# Computed Interface Trials for a Nanobody Against a DUF4303 Domain-Containing Protein

The surface that the binder covers on this target combines loops and helices. The loops supply Leu39, Asp40, Asp41, Ile43, Tyr44, Glu84, Tyr85, Tyr150 and Asp151; the helices supply Trp79, Gln88, Asp95, Lys99, Tyr102, Asp107 and Phe110. Greasy and aromatic side chains therefore sit among several acidic ones, with Lys99 as a basic exception. The target is a DUF4303 domain-containing protein from a Planctomycetaceae bacterium, and the sequence shown may be one domain of it.

Target sequence: MTIDATLTELIYDSSVRAFRHWRTANPTERVFAFALSTLDDAIYVNANVNSEESHRRRLAERNLEPDSAYGRETKWGPWEWENEYTGQVHFAPVDERLKQMYEHCADGEFGRFRTTVFDSMLQALLKLRENSIVTNNGDPTGIVMFATIYDSFDAESLHRKSAELLNAPDIISELISVIGG

The binder is a nanobody, a single antibody domain that usually reads its target through three loops, CDR1, CDR2 and CDR3. Residues are numbered sequentially along each chain shown.

Starting nanobody sequence: QVQLVESGGGLVQAGGSLRLSCAASGRTSSIFSMGWFRQAQGKEREFVATILMLVPFEYYTNSVKGRFTISRDDATNTVYLQMNSLKPEDTAIYYCAAAEKPISLRNWKPERYDYWGQGTQVTVSS

Modelled complex:
């Protein structure tokens, strides 16, 4: 276990601010997914929000049927969401810490650095869940939370592990069906 | 669509400096990263530097670290490459490139970039 408590707290605090910023701008939208994502090199962390309203707008923009393969990919792939990089200004402290960790990473320790970032993202998401930060009018029910990696062979593993760790099984069946392809 | 226009190339003596500019126009809000590649005569196009558009993170190929600095001006959608302490081996056509999807360091290859400029010649004389 390679958790960095400082990084975890920074990710958590930044995520709280990002979600509240999004909610203030979108007071009536119904959030159904919240995700943290990074790159294969783990050099940043960003928050992503999907709501029923924004998902519908994205499908219409791309002329996609919701029950098609690409419609479902759009629903559960944060890189497709209208609210990708939600509140990214609040992640400056996370970015700074990650840059420092990356620049001081010794040869051969990159895998440990990556694992530390992934585990810290998961712990921050668990804390967000525990504290009921991501809600619809105070109700956290039915909101899927997960982590993923852009442009990485490891994306399926983190995506699946986080989805199973953070959510009741009955709300992730569609997400699990999209993972891996 | 996104269009990229480079400028600032030219002839310079070894040890000198140049600043390249890449102005982006069109649907620029979709760009994840912008960067520079170069191609010397008889060689394959190689990565030089990239900058992420949403986070303050820059990457450089080893041969230019400490000499080149990539930066951006969001008000003008322009990315700059400040090239100092130039060497004859820096002579190449420099291309601006942009990617819409996230790219990690392991995937900096030219095939991962969606848009390309026409290139600007940099010639460093001894």
């Amino acid at each position: 276990m390679t958790i960095d408590a400082t990084l975890t707290e920074l990710i958590y605090d930044s995520s709280v601010r990002a979600f509240r910023h999004w909610r203030t701008a979108n007071p009536t939208e119904r959030v159904f997914a919240f995700a943290l994502s990074t790159l294969d090199d783990a050099i940043y962390v960003n928050a992503n929000v999907n709501s029923e309203e924004s998902h519908r707008r994205r499908l219409a923009e791309r002329n996609l049927e919701p029950d098609s393969a690409y419609g479902r990919e759009t629903k559960w792939g944060p890189w497709e969401w209208e609210n990708e990089y939600t509140g990214q200004v609040h992640f400056a402290p996370v970015d700074e810490r990650l840059k420092q960790m990356y620049e001081h990473c010794a040869d051969g320790e990159f895998g440990r650095f990556r694992t530390t970032v992934f585990d810290s993202m998961l712990q921050a998401l668990l804390k967000l869940r525990e504290n009921s930060i991501v809600t619809n009018n105070g109700d956290p029910t039915g909101i899927v939370m997960f982590a993923t990696i852009y442009d990485s062979f490891d994306a399926e593993s983190l995506h699946r592990k986080s989805a199973e760790l953070l959510n009741a099984p009955d709300i992730i069946s569609e997400l699990i069906s999209v993972i891996g392809g | 669509q996104v269009q990229l226009v480079e400028s600032g190339g030219g002839l310079v003596q070894a040890g000198g400096s140049l600043r390249l500019s890449c102005a982006a126009s069109g649907r620029t809000s979709s760009i994840f990263s912008m960067g520079w590649f170069r191609q010397a005569q008889g060689k394959e196009r190689e990565f030089v530097a990239t900058i992420l558009m949403l986070v303050p993170f820059e990457y450089y190929t080893n041969s230019v670290k400490g000499r080149f600095t990539i930066s951006r001006d969001d008000a003008t959608n322009t990315v700059y490459l400040q090239m100092n302490s130039l060497k004859p081996e820096d002579t190449a056509i420099y291309y601006c490139a942009a990617a819409e999807k996230p790219i990690s360091l392991r995937n900096w290859k030219p095939e991962r970039y969606d848009y390309w400029g026409q290139g600007t010649q940099v010639t460093v004389s001894s």

All structures and binding outcomes here are computed; none has been measured. The starting nanobody has no reliable modelled placement on the target, so its contacts cannot be described. It serves as the first working design, and each trial is compared with the working design of that moment.

## Trial 1: L105S

L105S, in CDR3, is predicted to be deleterious, and Leu105 stays. Neither version has a dependable modelled placement, so no contact can account for the result. The mutation replaces a greasy side chain with a small polar one, and a loss of hydrophobic character may be the cause.

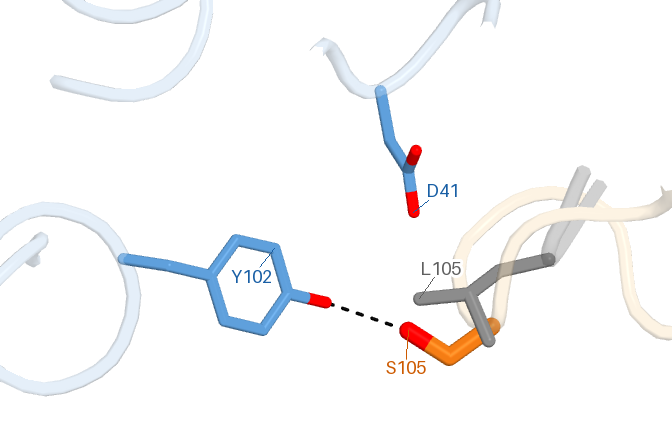
Close-up of L105S, with the old side chain in gray, the new one in orange and the target's Asp41 and Tyr102 in blue. These views use one predicted model apiece and draw its polar contacts as dashes; the text counts only contacts that most of the models share.

## Trial 2: P56K + R106N

P56K in CDR2 and R106N in CDR3 are tested together, and the pair ranks lower than the working design, which is kept. The first mutation adds a positive charge and the second removes one. Because the model still offers no trustworthy pose, the contacts do not explain the drop, nor can it be assigned to either position.

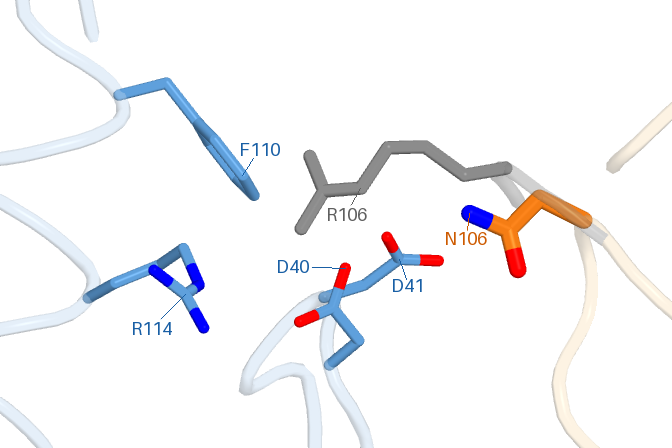
Close-up of R106N, with the target's Asp40, Asp41, Phe110 and Arg114 drawn.

## Trial 3: R112D

R112D, late in CDR3, is predicted to be neutral, and the working design keeps Arg112. The mutation reverses the side chain's charge, which could matter greatly beside a charged partner. With no settled pose before or after, however, there is no contact from which to explain the lack of change.

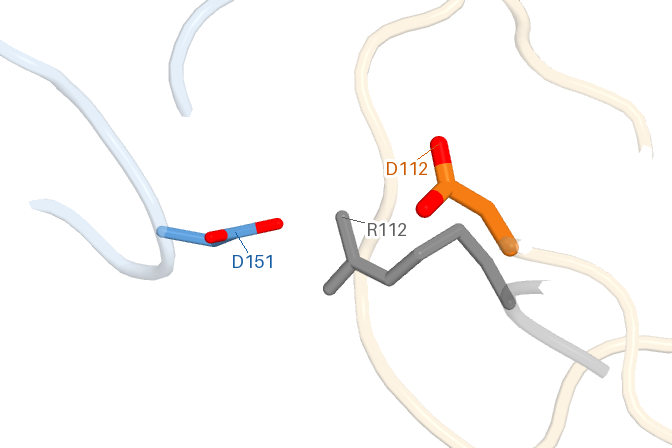
Close-up of R112D, with the target's Asp151 drawn.

## Trial 4: F32H + P102K

F32H in CDR1 and P102K in CDR3, made together, are predicted to boost binding by a large margin, and both are carried forward. The model now places the nanobody with confidence. His32 packs against the target's Leu39 and hydrogen-bonds to Tyr44, while Lys102 forms a salt bridge with Glu84 and rests against Tyr150. A positive lysine plausibly suits the acidic Glu84, but the trial does not show how much each mutation contributes.

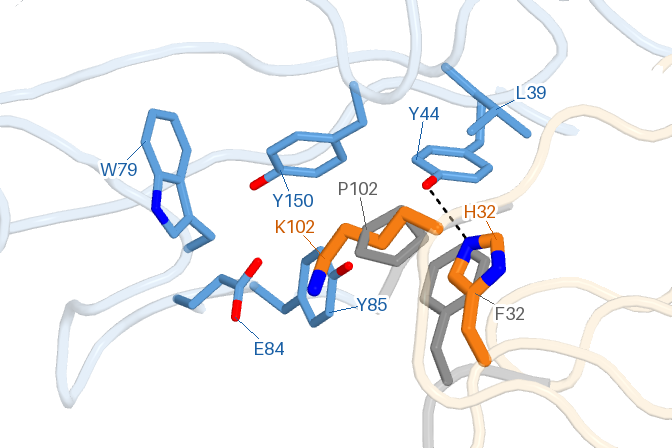
Close-up of P102K and F32H, with the target's Leu39, Tyr44, Trp79, Glu84, Tyr85 and Tyr150 drawn.

## Trial 5: V55Q + R106F

For V55Q in CDR2 with R106F in CDR3, predicted affinity decreases sharply, and neither mutation is kept. In the working design, Val55 packs on the target's Tyr44 and Asp95, while Arg106 hydrogen-bonds to Tyr102 and lies against Phe110. With both replaced, the confident placement disappears. The pair removes a greasy contact and a charged, hydrogen-bonding side chain at once, so either loss, or both, could be responsible.

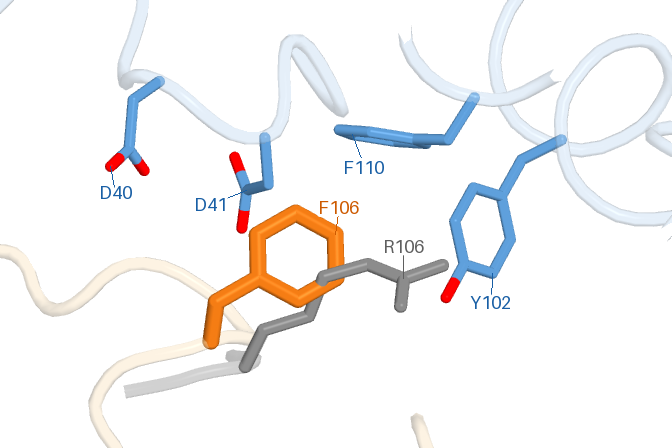
Close-up of R106F, with the target's Asp40, Asp41, Tyr102 and Phe110 drawn.

## Trial 6: L105V

L105V, in CDR3, is predicted to be beneficial and joins the working design. Both side chains pack on the target's Ile43, and in both versions the residue's backbone hydrogen-bonds to Asp41. Nearby, Ser104 loses its backbone and side-chain hydrogen bonds to Asp151, so the listed contacts do not account for the gain. One possibility is that the smaller valine fits this greasy spot better.

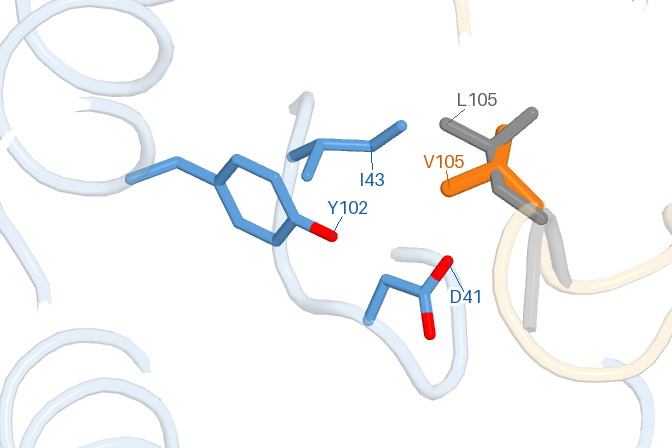
Close-up of L105V, with the target's Asp41, Ile43 and Tyr102 drawn.

## Trial 7: L54F + V55R

L54F and V55R, neighbors in CDR2, together rank lower, so Leu54 and Val55 remain. This happens despite new contacts. Phe54 still packs on the target's Tyr44 and Tyr85, and its backbone gains a hydrogen bond to Gln88. Arg55 keeps contact with Tyr44 and Asp95, adds packing on Gln88, forms a salt bridge with Asp95, and hydrogen-bonds to Asn46 and to the backbone of Val45. Meanwhile, Pro56 loses its backbone hydrogen bond to Lys99, and Phe57 no longer packs on that lysine. The two larger side chains may disturb the neighboring loop contacts, though the trial cannot separate their effects.

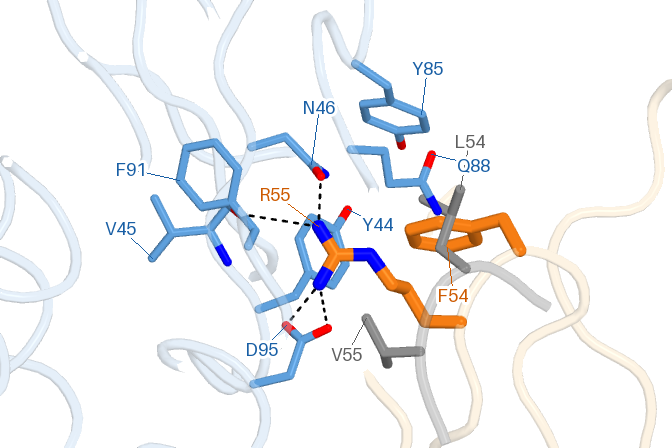
Close-up of V55R and L54F, with the target's Tyr44, Val45, Asn46, Tyr85, Gln88, Phe91 and Asp95 drawn.

## Trial 8: L54T

L54T, in CDR2, is expected to leave affinity essentially unchanged, and Leu54 is retained. Leucine packs on the target's Tyr44 and Tyr85, whereas the shorter, more polar threonine only grazes Tyr44. The reduced contact would suggest a penalty, but none is predicted; the contacts leave this unexplained.

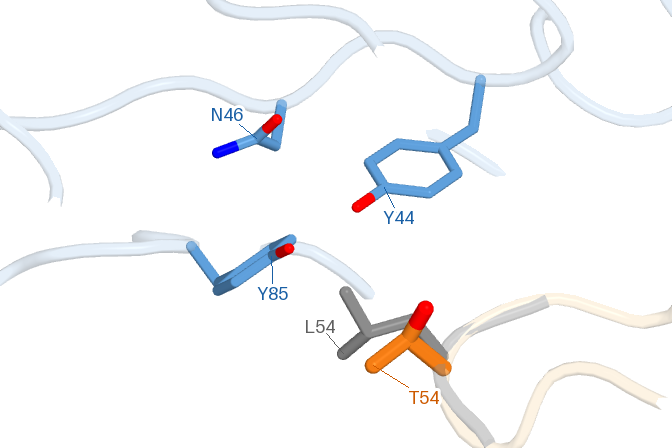
Close-up of L54T, with the target's Tyr44, Asn46 and Tyr85 drawn.

## Trial 9: E58D

E58D, in CDR2, is predicted to be neutral, and the working design is unchanged. Glu58 forms a salt bridge with the target's Lys99. Aspartate carries the same charge on a shorter side chain and makes no lasting contact; the Lys99 contacts of Pro56 and Phe57 disappear as well. That the ranking holds suggests this cluster around Lys99 adds little to the prediction.

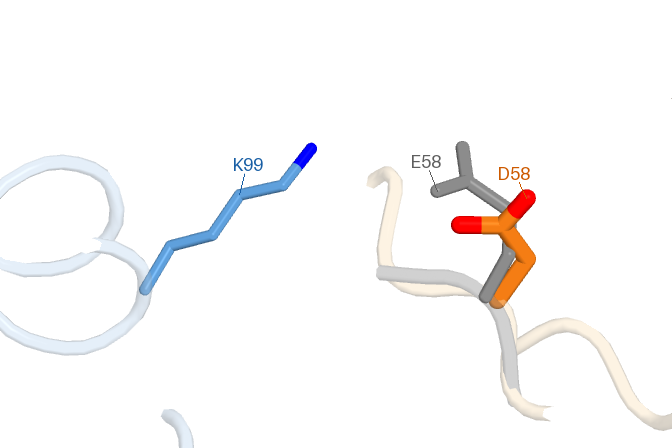
Close-up of E58D, with the target's Lys99 drawn.

## Trial 10: L52N

L52N, in CDR2, is predicted to diminish binding severely, and Leu52 stays. Leucine packs on the target's Ile43 and Tyr44. With asparagine there, the model no longer finds a reliable placement. A polar side chain probably makes a poor substitute for a greasy one against these two residues.

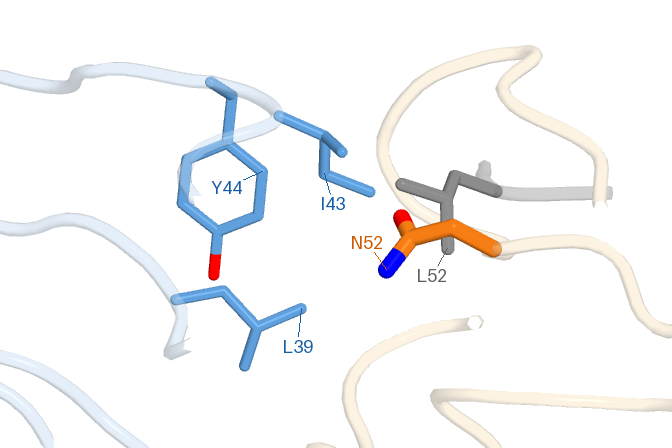
Close-up of L52N, with the target's Leu39, Ile43 and Tyr44 drawn.

## Trial 11: L54I

With L54I, in CDR2, predicted affinity increases, and the mutation is carried forward. Isoleucine keeps leucine's packing on the target's Tyr44 and Tyr85 and also reaches Gln88. The two side chains are equally greasy but differently branched, so the altered shape may explain the gain.

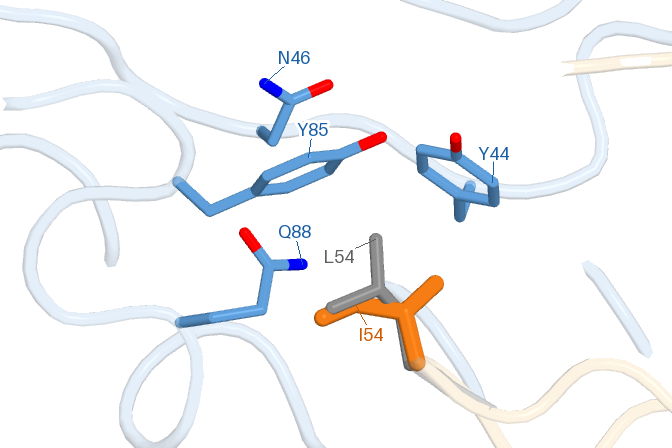
Close-up of L54I, with the target's Tyr44, Asn46, Tyr85 and Gln88 drawn.

## Trial 12: L52T

L52T, in CDR2, is expected to reduce affinity, so Leu52 is kept again. Leucine's packing on the target's Ile43 and Tyr44 gives way to slight contact with Leu39 and Ile43. Alongside this, Val55 begins to pack on Gln88 while Ile54 stops doing so. Threonine is smaller and more polar than leucine, which likely weakens the greasy contact here.

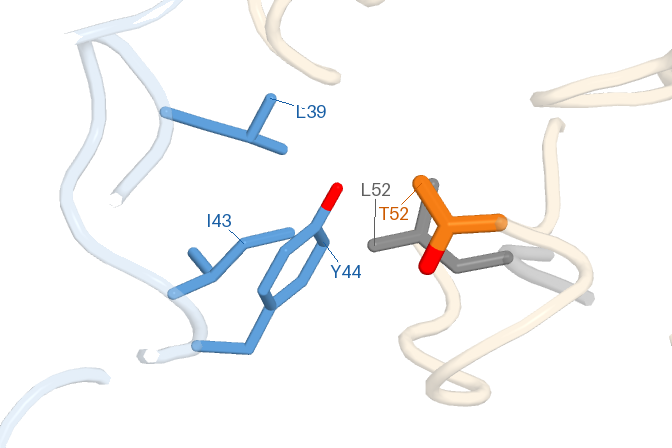
Close-up of L52T, with the target's Leu39, Ile43 and Tyr44 drawn.

## Trial 13: Y113V

Y113V, near the end of CDR3, ranks higher than the working design and becomes part of it. Neither the large aromatic tyrosine nor the smaller valine makes a stable contact with the target. The predicted benefit therefore has no visible explanation at the interface; an indirect effect within the nanobody is possible but not shown.

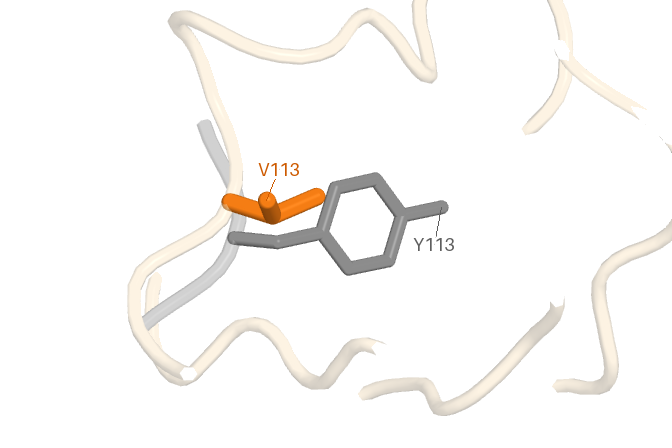
Close-up of Y113V, with no target residue close enough to be drawn.

## Trial 14: S104G

S104G, in CDR3, is predicted to be neutral, and Ser104 is retained. Serine packs on the target's Asp40 and Asp41, while glycine, which has no side chain beyond a hydrogen, makes only light contact with Leu39 and Asp41. Two hydrogen bonds appear nearby, from the backbone of Arg106 to Asp41 and from Asn107 to Asp40. These may offset the lost packing.

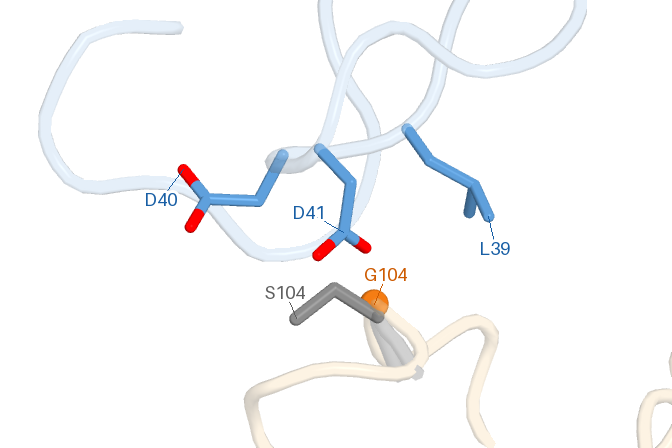
Close-up of S104G, with the target's Leu39, Asp40 and Asp41 drawn.

## Trial 15: V105R

V105R, in CDR3, is predicted to be strongly deleterious, and Val105 remains. Valine packs on the target's Ile43 while its backbone hydrogen-bonds to Asp41. Arginine gives up both contacts and instead packs on and hydrogen-bonds to Tyr102. In CDR2, Tyr59 exchanges its packing on Tyr102 for a hydrogen bond to Asp41, and Pro56 and Glu58 lose their bonds to Lys99. A long, charged side chain is probably a poor match for the greasy spot that valine fills.

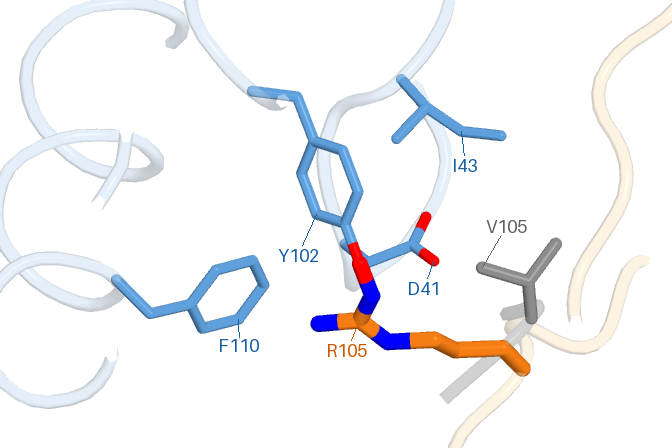
Close-up of V105R, with the target's Asp41, Ile43, Tyr102 and Phe110 drawn.

## Trial 16: K109R

K109R, in CDR3, brings no meaningful change in predicted affinity, and Lys109 stays. Neither side chain holds a steady contact with the target, although Lys101 loses its packing on Asp151. Since the mutation preserves the positive charge at a position away from the interface, a neutral result is unsurprising.

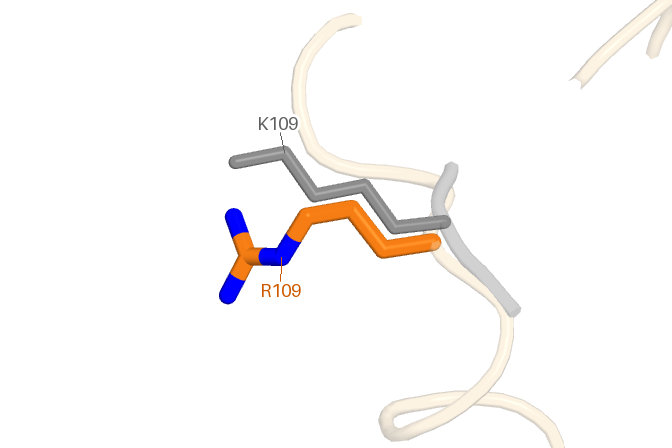
Close-up of K109R, with no target residue close enough to be drawn.

## Trial 17: A99V

A99V, at the start of CDR3, ranks level with the working design, which keeps Ala99. Both residues are small and greasy, and neither makes a stable contact with the target. The modest increase in size appears to be tolerated.

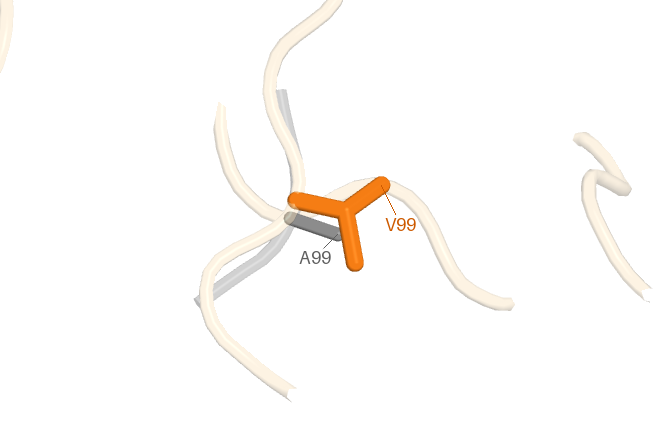
Close-up of A99V, with no target residue close enough to be drawn.

## Trial 18: H32D

H32D, in CDR1, is predicted to diminish binding, and His32 is kept. Histidine packs on the target's Leu39 and hydrogen-bonds to Tyr44; aspartate merely brushes Tyr85. Ser104 gains backbone and side-chain hydrogen bonds to Asp151, and Val105 gains packing on Asp41, while Lys101 and Ser104 lose their packing on Asp151 and Asp41 respectively. Losing histidine's own contacts is the likelier reason for the decline, since the gains elsewhere do not make up for it.

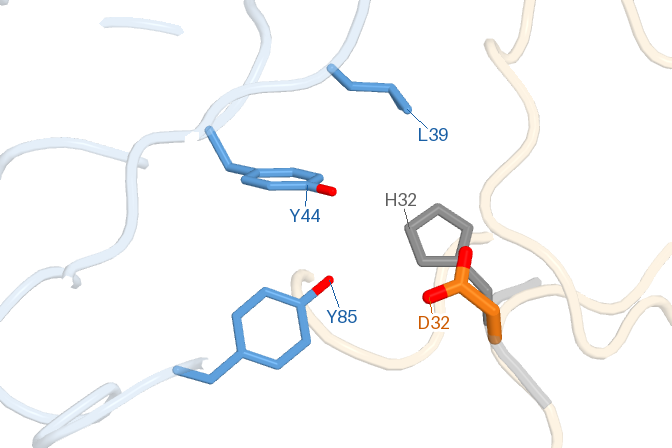
Close-up of H32D, with the target's Leu39, Tyr44 and Tyr85 drawn.

## The Best Design

The best design is the one reached in trial 13. It carries F32H, L54I, P102K, L105V and Y113V, and it ranks far higher than the starting nanobody, with a confident modelled interface.

Final nanobody sequence: QVQLVESGGGLVQAGGSLRLSCAASGRTSSIHSMGWFRQAQGKEREFVATILMIVPFEYYTNSVKGRFTISRDDATNTVYLQMNSLKPEDTAIYYCAAAEKKISVRNWKPERVDYWGQGTQVTVSS

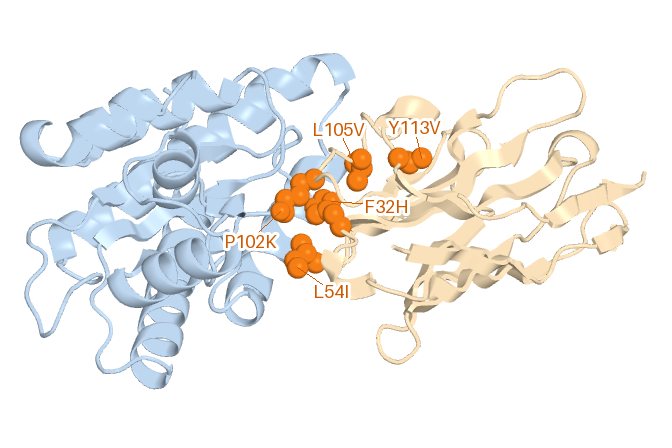
The whole final complex, with the target in pale blue, the binder in pale orange and the side chains that differ from the start shown as orange spheres.

## What This Target Wants From a Binder

The predictions favor a greasy center flanked by positive charge. In CDR2, position 52 calls for leucine against the target's Ile43 and Tyr44: threonine ranks lower and asparagine much lower. Position 54, facing Tyr44 and Tyr85, is more forgiving. Isoleucine ranks above leucine, yet threonine matches leucine, so greasiness alone does not decide the outcome there.

In CDR3, position 105 favors a compact greasy side chain beside Ile43. Valine ranks above leucine, and arginine is strongly disfavored. Serine also ranks lower, though that was tested before a confident pose existed.

Lys102, facing Glu84, and His32, facing Leu39 and Tyr44, arrive together with a large predicted gain whose shares are unknown. Aspartate at position 32 is disfavored on its own. Val55 and Arg106 also look worth keeping, but they were changed only alongside other residues, so the evidence is less direct.

Some modelled contacts seem dispensable. Shortening Glu58 removes its salt bridge with Lys99 without a predicted cost, and glycine can replace Ser104. Arg112 forms a salt bridge with Asp151 in the final model, but its replacement was tested only before a confident pose existed, so its value remains open. Away from the interface, positions 99 and 109 tolerate similar residues, while valine at 113 is favored for reasons the contacts do not reveal.

The main things to avoid are polar replacements at 52, a long charged side chain at 105 and an acidic one at 32. A new contact is not a gain in itself: the predictions also disfavor the bulky pair at 54 and 55, despite its added bonds.